# Reading side-chain changes in an antibody against a DUF5675 domain-containing protein

Target, a DUF5675 domain-containing protein or one domain of it: MSKIILKTIKQPDCTLGVMTIEGSDFRCFTLELPDKGNASNVSCIPAGTYEYFKRVSNVNGNVIELRNVVGRKYVQVHTGNFTSDILGCILVGKTIADINSDGIPDVTSSGNTMKALLPILDDEGTITIERI

Starting antibody Fv: VH: QVQLQESGPGLVKPSQTLSLTCSFSGFEEDDQPYYIGWIRQPSGKGLEWLAHINVLDDKSYNPSLKSRLTISKDTSKNQVSLKITSVTAADTAVYFCAHTPGGYSGYPYWGQGTLVTVSS VL: DIQMTQSTSSLSASVGDRVTITCRASQSVYDNLNWYQQKPGKAVKLLIYYVDDLQSGVPSRFSGSGSGTDYTLTISSLQQEDFATYFCQQDVSPPYTFGQGTKLEIK

A model of the two together, with the target as the first chain:
Amino acid sequence: MSKIILKTIKQPDCTLGVMTIEGSDFRCFTLELPDKGNASNVSCIPAGTYEYFKRVSNVNGNVIELRNVVGRKYVQVHTGNFTSDILGCILVGKTIADINSDGIPDVTSSGNTMKALLPILDDEGTITIERI
Amino acid sequence: QVQLQESGPGLVKPSQTLSLTCSFSGFEEDDQPYYIGWIRQPSGKGLEWLAHINVLDDKSYNPSLKSRLTISKDTSKNQVSLKITSVTAADTAVYFCAHTPGGYSGYPYWGQGTLVTVSS
Amino acid sequence: DIQMTQSTSSLSASVGDRVTITCRASQSVYDNLNWYQQKPGKAVKLLIYYVDDLQSGVPSRFSGSGSGTDYTLTISSLQQEDFATYFCQQDVSPPYTFGQGTKLEIK
């Protein structure tokens, strides 16, 4: 089963990271909400190892979704560029830049990044999130 | 199923305030922000983005119209409202509300539109 | 504001033709590019988001491509129901502007 590693650093208004997959050359950048103690809708989720599964979300299309995130539902890795696109999910992208000039880091090419990520992953696996 | 329906006054006199309401239902319970946006289309012309608002009350306005626009929401009624002050004939258009769920790009769900005519 | 330009306002084609509609942005939109279809008297319909992702229920004859500032919508074999106006839109930075539209007419 696939093993995803997500290593992140705290920023004032977001959480930035690098995602890799054990046994693959794949890597991408990630964007999440800032750490607000796992508060719903405003925080990234806690560090730890979560099981994931692939699904089709009516909202986000082809995604992976994390199981058993304490106090949270529908935590997904999905497409999007800005922290305003998420309530606690993890966005993936090719680069990090401030593409809408709001002073908050964004990710680019999120759709193409998801298309590159999903075929590499098994239908189920784990994601380990390390907050630095 | 996501459904959106606009309601508006049909006819508004110049210099008055145009008020529009978008009623919506059928949103999925994903832990994702959603936006409700307003887009208008004058007869025989293209689409003009006006404003949007999300569940966290984050708002954006078209800068060319910002001084005249106010977007607000009533979550207890599943409604989003748009006001346009000091209207002129240039504000005559079909007004659409539309929904974009979290990580989606674009507006996958649109209302049917409501015609507003500004005339004396 | 990011300007979206569809250089062709009207385009004539026959059923079965391959049709390409272009859209240019005044600056990079980082693949935040959508395509919409509108038929007279009908609601606007999202066809494609993120350059080349088909919205649910959209026929596979529709496809998108491009990057940076230059994007295209392609209809591989035009059907009778595809005669409509097509709009591109960027959603990287507000105002989330649309192109002026390309009307696809029967030849």

The site consists largely of target loops. VH faces the region around V59 and Y74 and the stretch from S84 to L87, while VL meets N81, I99 and K115. All structures and binding effects here are computed predictions, plausible but unmeasured.

Antibody residues carry VH or VL, target residues have no prefix, and numbering is sequential along each chain. Each mutant is built on and compared with the baseline, the best design so far.

## VH P33A

What follows from replacing this CDR-H1 proline with alanine?

Prediction: The mutant comes out far ahead and becomes the baseline. Alanine still rests against I86 and L87 but leaves D85. Nearby, VH D30 gains a salt bridge to R55 and VH E29 a hydrogen bond to Y74, while VH Q32 loses H78. Removing the rigid ring may let the loop settle differently.

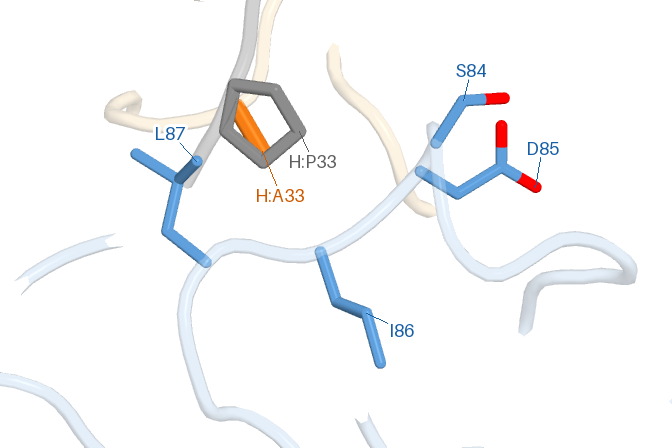
VH P33A beside S84 to L87, with the old side chain gray, the new one orange and target residues blue. These views use one predicted model apiece and draw its polar contacts as dashes; the text goes by what most predictions agree on, which may be fewer bonds.

## VL Y30Q + VL N32S

How does CDR-L1 fare with smaller polar side chains?

Prediction: It falls far behind. The baseline tyrosine lies against I99 and T108, and the asparagine hydrogen-bonds to N81. The mutant cannot be placed reliably on the target, so contacts cannot tell us which change matters.

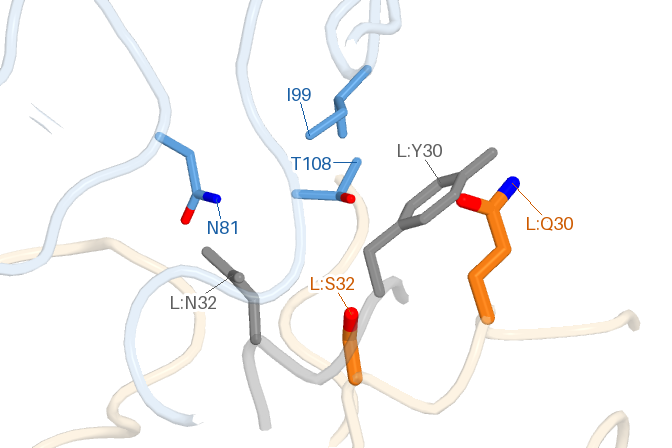
VL Y30Q + VL N32S with N81, I99 and T108.

## VH L56I

Does moving a side-chain branch in CDR-H2 matter?

Prediction: The result is about level, and leucine stays. Either isomer offers L87 a hydrophobic surface.

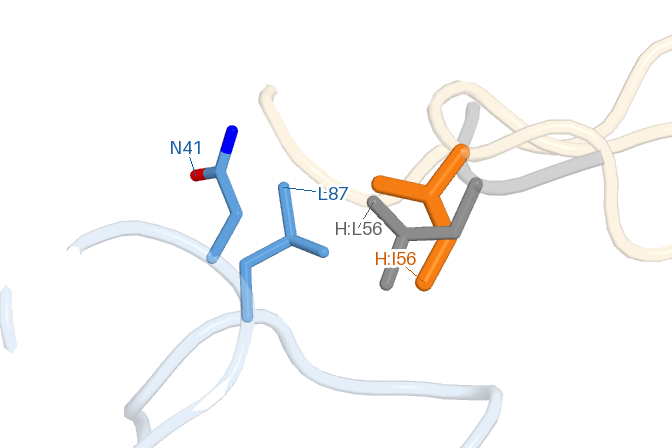
VH L56I near N41 and L87.

## VH A33H + VL D31Y

What do aromatic rings do at these CDR-H1 and CDR-L1 positions?

Prediction: The pair lands far behind. In the baseline, alanine touches I86 and L87, and aspartate hydrogen-bonds to S109. Crowding is conceivable, but the mutant's placement is too uncertain to show it.

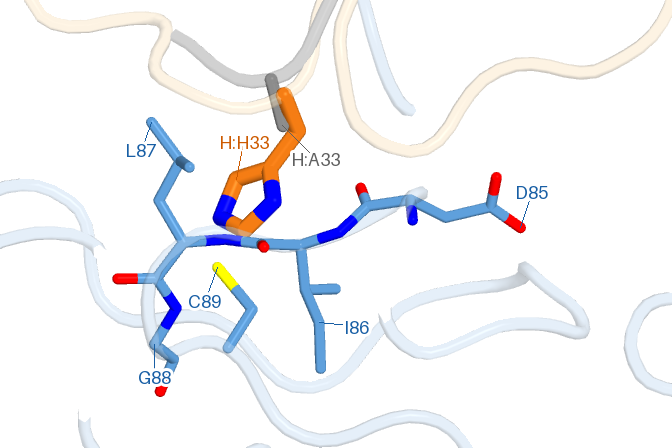
VH A33H laid onto the earlier design's pose, beside D85 to C89.

## VH D30E

What if this CDR-H1 acid grows by one carbon?

Prediction: Glutamate comes out ahead and is carried forward. It keeps the R55 salt bridge, the hydrogen bonds to S57 and Q76, and the packing against V59 and Y74, although it approaches the like-charged E65. Elsewhere, VH D58 gains contact with S84, and VL loses hydrogen bonds to S109 and G80. Extra reach may ease the geometry, but the contacts give no clear explanation.

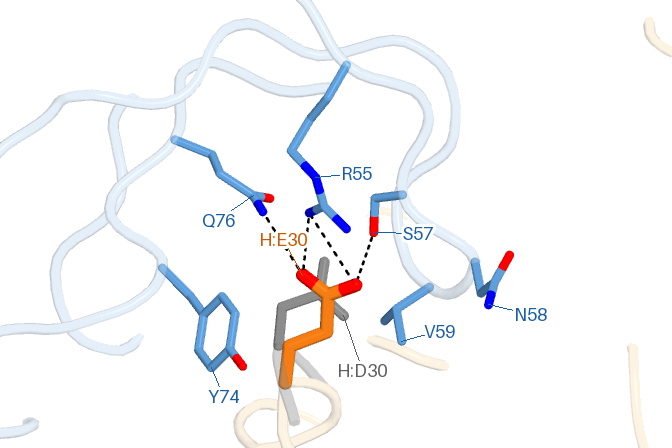
VH D30E among R55, S57, V59, Y74 and Q76.

## VL Y30F

Does the hydroxyl of this CDR-L1 tyrosine count?

Prediction: The mutant roughly ties with the baseline, which stands. Both rings lie against I99 and T108, so the hydroxyl appears dispensable.

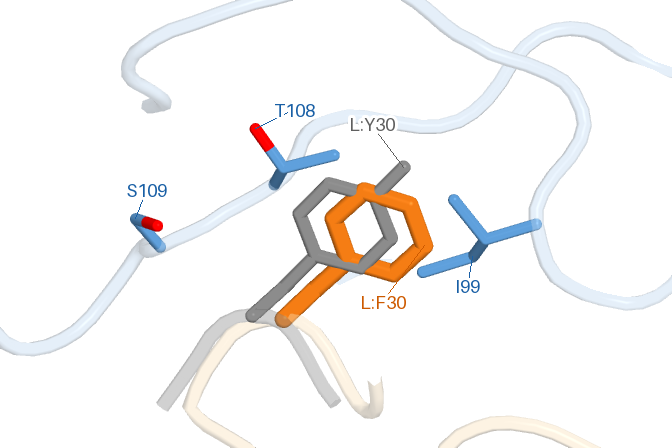
VL Y30F with I99, T108 and S109.

## VH E30S + VL Y50T

How do short hydroxyl side chains compare in CDR-H1 and CDR-L2?

Prediction: They come out far behind. Serine retains Y74 but gives up R55, S57, V59 and Q76, while threonine loses the tyrosine's packing against T79 and G111. The antibody also shifts on the target. Both side chains seem too short, though their effects cannot be separated.

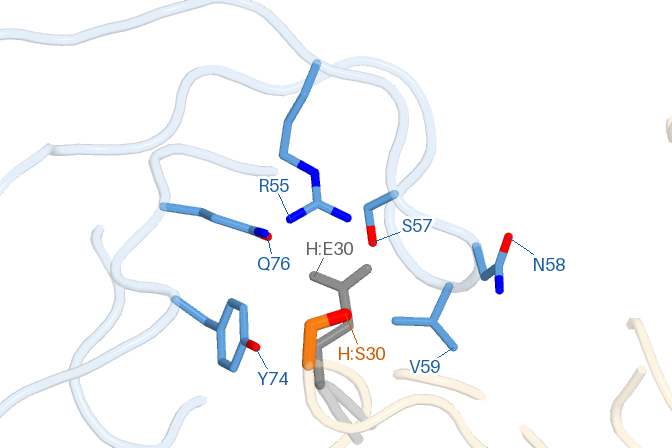
VH E30S among R55, S57, V59, Y74 and Q76.

## VL D31E + VL D91N

What comes of lengthening a CDR-L1 acid and neutralizing one in CDR-L3?

Prediction: The standing hardly moves, and neither change is kept. Before and after, VL position 31 only grazes S109 and VL position 91 only brushes F82, suggesting that both are peripheral.

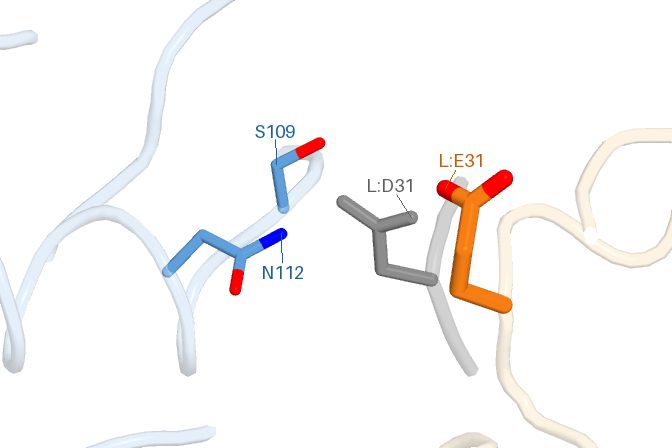
VL D31E near S109 and N112.

## VH V55Y

How does tyrosine compare with valine in CDR-H2?

Prediction: Tyrosine comes out behind. It keeps valine's contact with L87 and adds hydrogen bonds to the backbone of S84 and I86. However, VH N54 loses its bond to the S84 backbone, VH L56 leaves L87, and VH Y35 stops packing against D85. The ring may disturb its neighbors more than its new bonds repay.

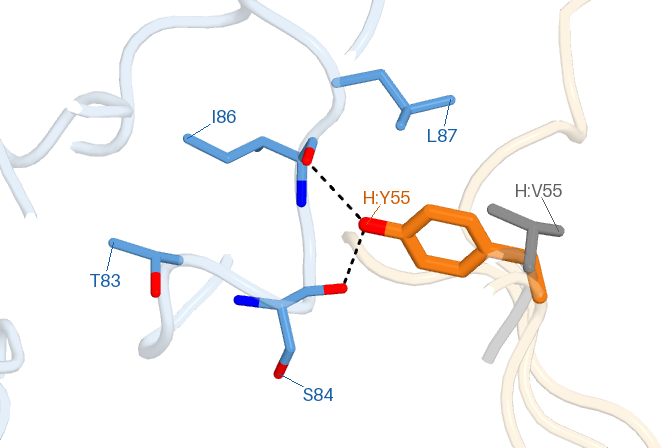
VH V55Y beside T83, S84, I86 and L87.

## VH V55F

And phenylalanine at the same position?

Prediction: It also finishes behind, so valine stays. Contact with L87 survives, but the VH N54 bond to S84 and the VH Y35 packing against D85 vanish again. This points to ring bulk as the shared problem.

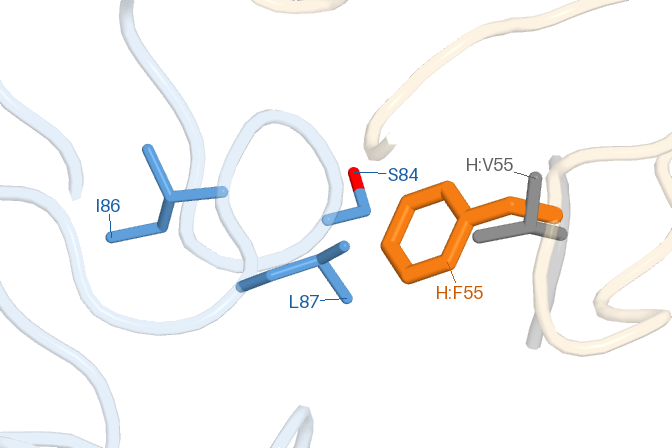
VH V55F beside S84, I86 and L87.

## VL Y30N + VL S93D

What happens with an amide in CDR-L1 and an acid in CDR-L3?

Prediction: The mutant drops far behind. Asparagine keeps I99 but loses T108, and aspartate trades serine's hydrogen bond to the I99 backbone for contact with N100. Unlike serine, a charged aspartate side chain cannot donate a hydrogen bond, which may matter. VH also loses bonds to S84 and D85, and neither change is isolated.

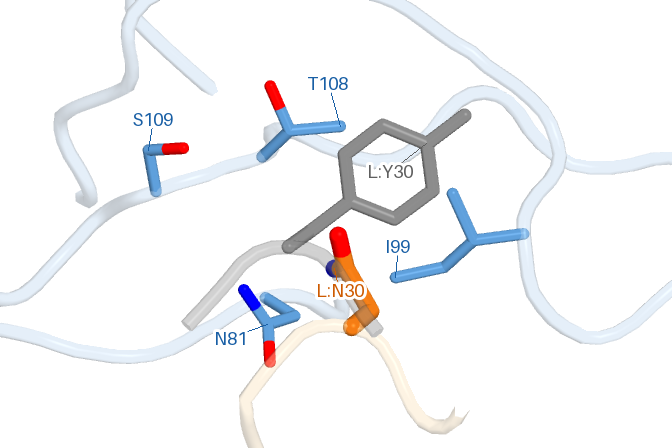
VL Y30N with N81, I99, T108 and S109.

## VL Y30G

What if this CDR-L1 side chain disappears altogether?

Prediction: Glycine runs about even, and the baseline keeps tyrosine. Packing against I99 and T108 goes at no evident cost. That casts suspicion on VL N32S and VL S93D in the earlier pairs, although glutamine or asparagine here could carry penalties of their own.

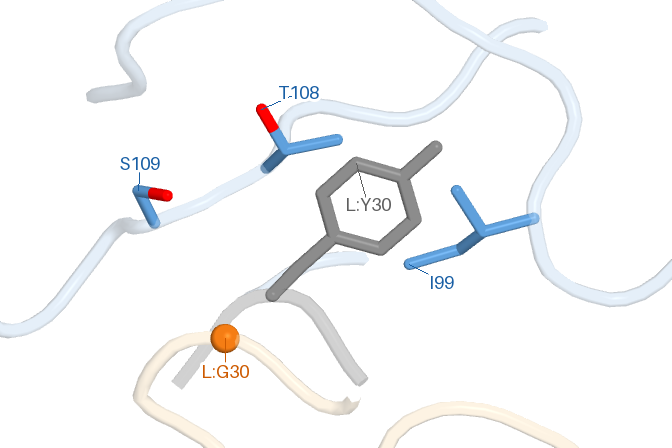
VL Y30G with I99, T108 and S109.

## VH Y35F + VL N32R

What follows when CDR-H1 sheds a hydroxyl and CDR-L1 takes a positive charge?

Prediction: The pair moves ahead and becomes the baseline. Phenylalanine still leans on S84 but lacks tyrosine's hydrogen bonds to S84 and D85. Arginine preserves the hydrogen bond to N81, lies against F82 and reaches D85 with a salt bridge. That acid thus exchanges a neutral partner for an oppositely charged one.

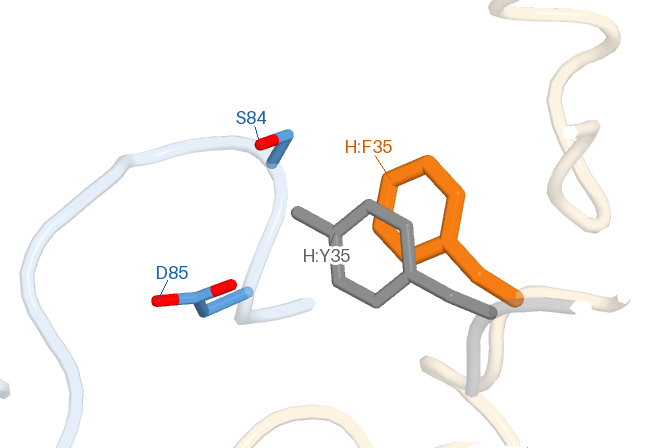
VH Y35F beside S84 and D85.

## VL R32N

What does restoring this asparagine alone reveal?

Prediction: The reversal comes out behind, so arginine remains. Asparagine holds N81 but loses F82 and D85. With VH F35 unchanged, this isolates a benefit of arginine, probably from its reach and charge.

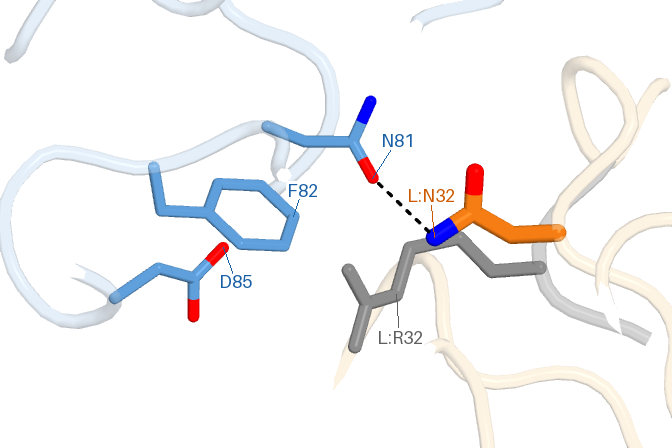
VL R32N with N81, F82 and D85.

## VH N54H + VH T100R

How do histidine in CDR-H2 and arginine in CDR-H3 fare together?

Prediction: They come out ahead, and both join the baseline. Where asparagine only skims S84, histidine presses against it and hydrogen-bonds to its backbone. Threonine has no lasting target contact, whereas arginine forms another salt bridge to D85. Either change could supply the gain, and CDR-H1 contacts also rearrange.

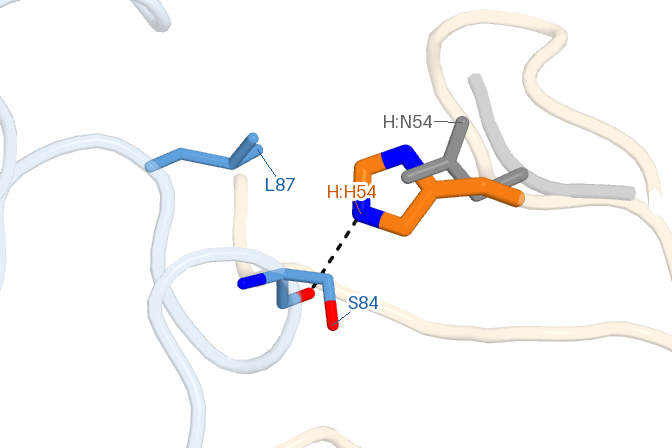
VH N54H near S84 and L87.

## VL D52S

What is the effect of removing this CDR-L2 charge?

Prediction: The mutant finishes about level, leaving the baseline in place. Serine loses the salt bridge to K115, but VL D53 still pairs with that lysine and may suffice.

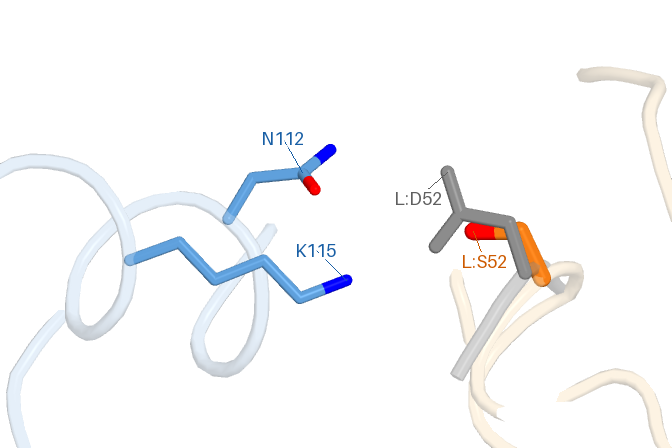
VL D52S near N112 and K115.

## The resulting design

The best design carries VH D30E + VH P33A + VH Y35F + VH N54H + VH T100R + VL N32R. It comes out far ahead of the start in the prediction, with a confidently modelled interface.

Final sequences: VH: QVQLQESGPGLVKPSQTLSLTCSFSGFEEEDQAYFIGWIRQPSGKGLEWLAHIHVLDDKSYNPSLKSRLTISKDTSKNQVSLKITSVTAADTAVYFCAHRPGGYSGYPYWGQGTLVTVSS VL: DIQMTQSTSSLSASVGDRVTITCRASQSVYDRLNWYQQKPGKAVKLLIYYVDDLQSGVPSRFSGSGSGTDYTLTISSLQQEDFATYFCQQDVSPPYTFGQGTKLEIK

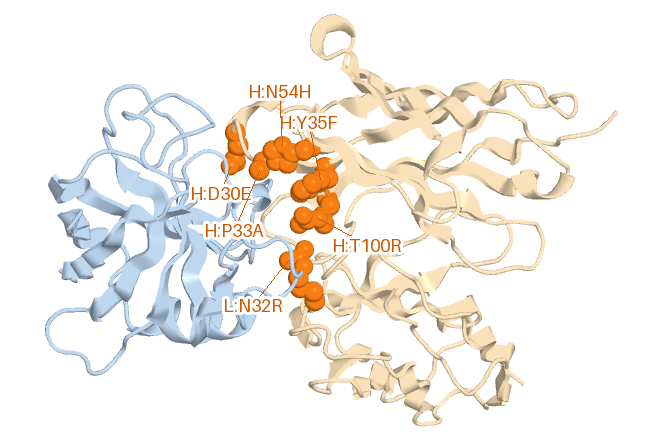
The final complex, with the target pale blue, the antibody pale orange and side chains that differ from the start as orange spheres.

## What this target wants

In CDR-H1, the predictions favor a small alanine at VH 33 against I86 and L87, and a long acid at VH 30 reaching R55, S57 and Q76. Around D85 they favor positive charge, most clearly arginine at VL 32. Arginine at VH 100 and histidine at VH 54 are supported only as a pair, and phenylalanine at VH 35 only alongside VL R32. L87 is suited by aliphatic side chains: valine at VH 55 and leucine or isoleucine at VH 56.

The ring at VL 30 and the charge at VL 52 each appear optional. The predictions disfavor proline at VH 33 and aromatic bulk at VH 55. With less certainty, because the changes come in pairs, they also argue against histidine at VH 33, tyrosine at VL 31, aspartate at VL 93, and short hydroxyl side chains at VH 30, VL 32 and VL 50.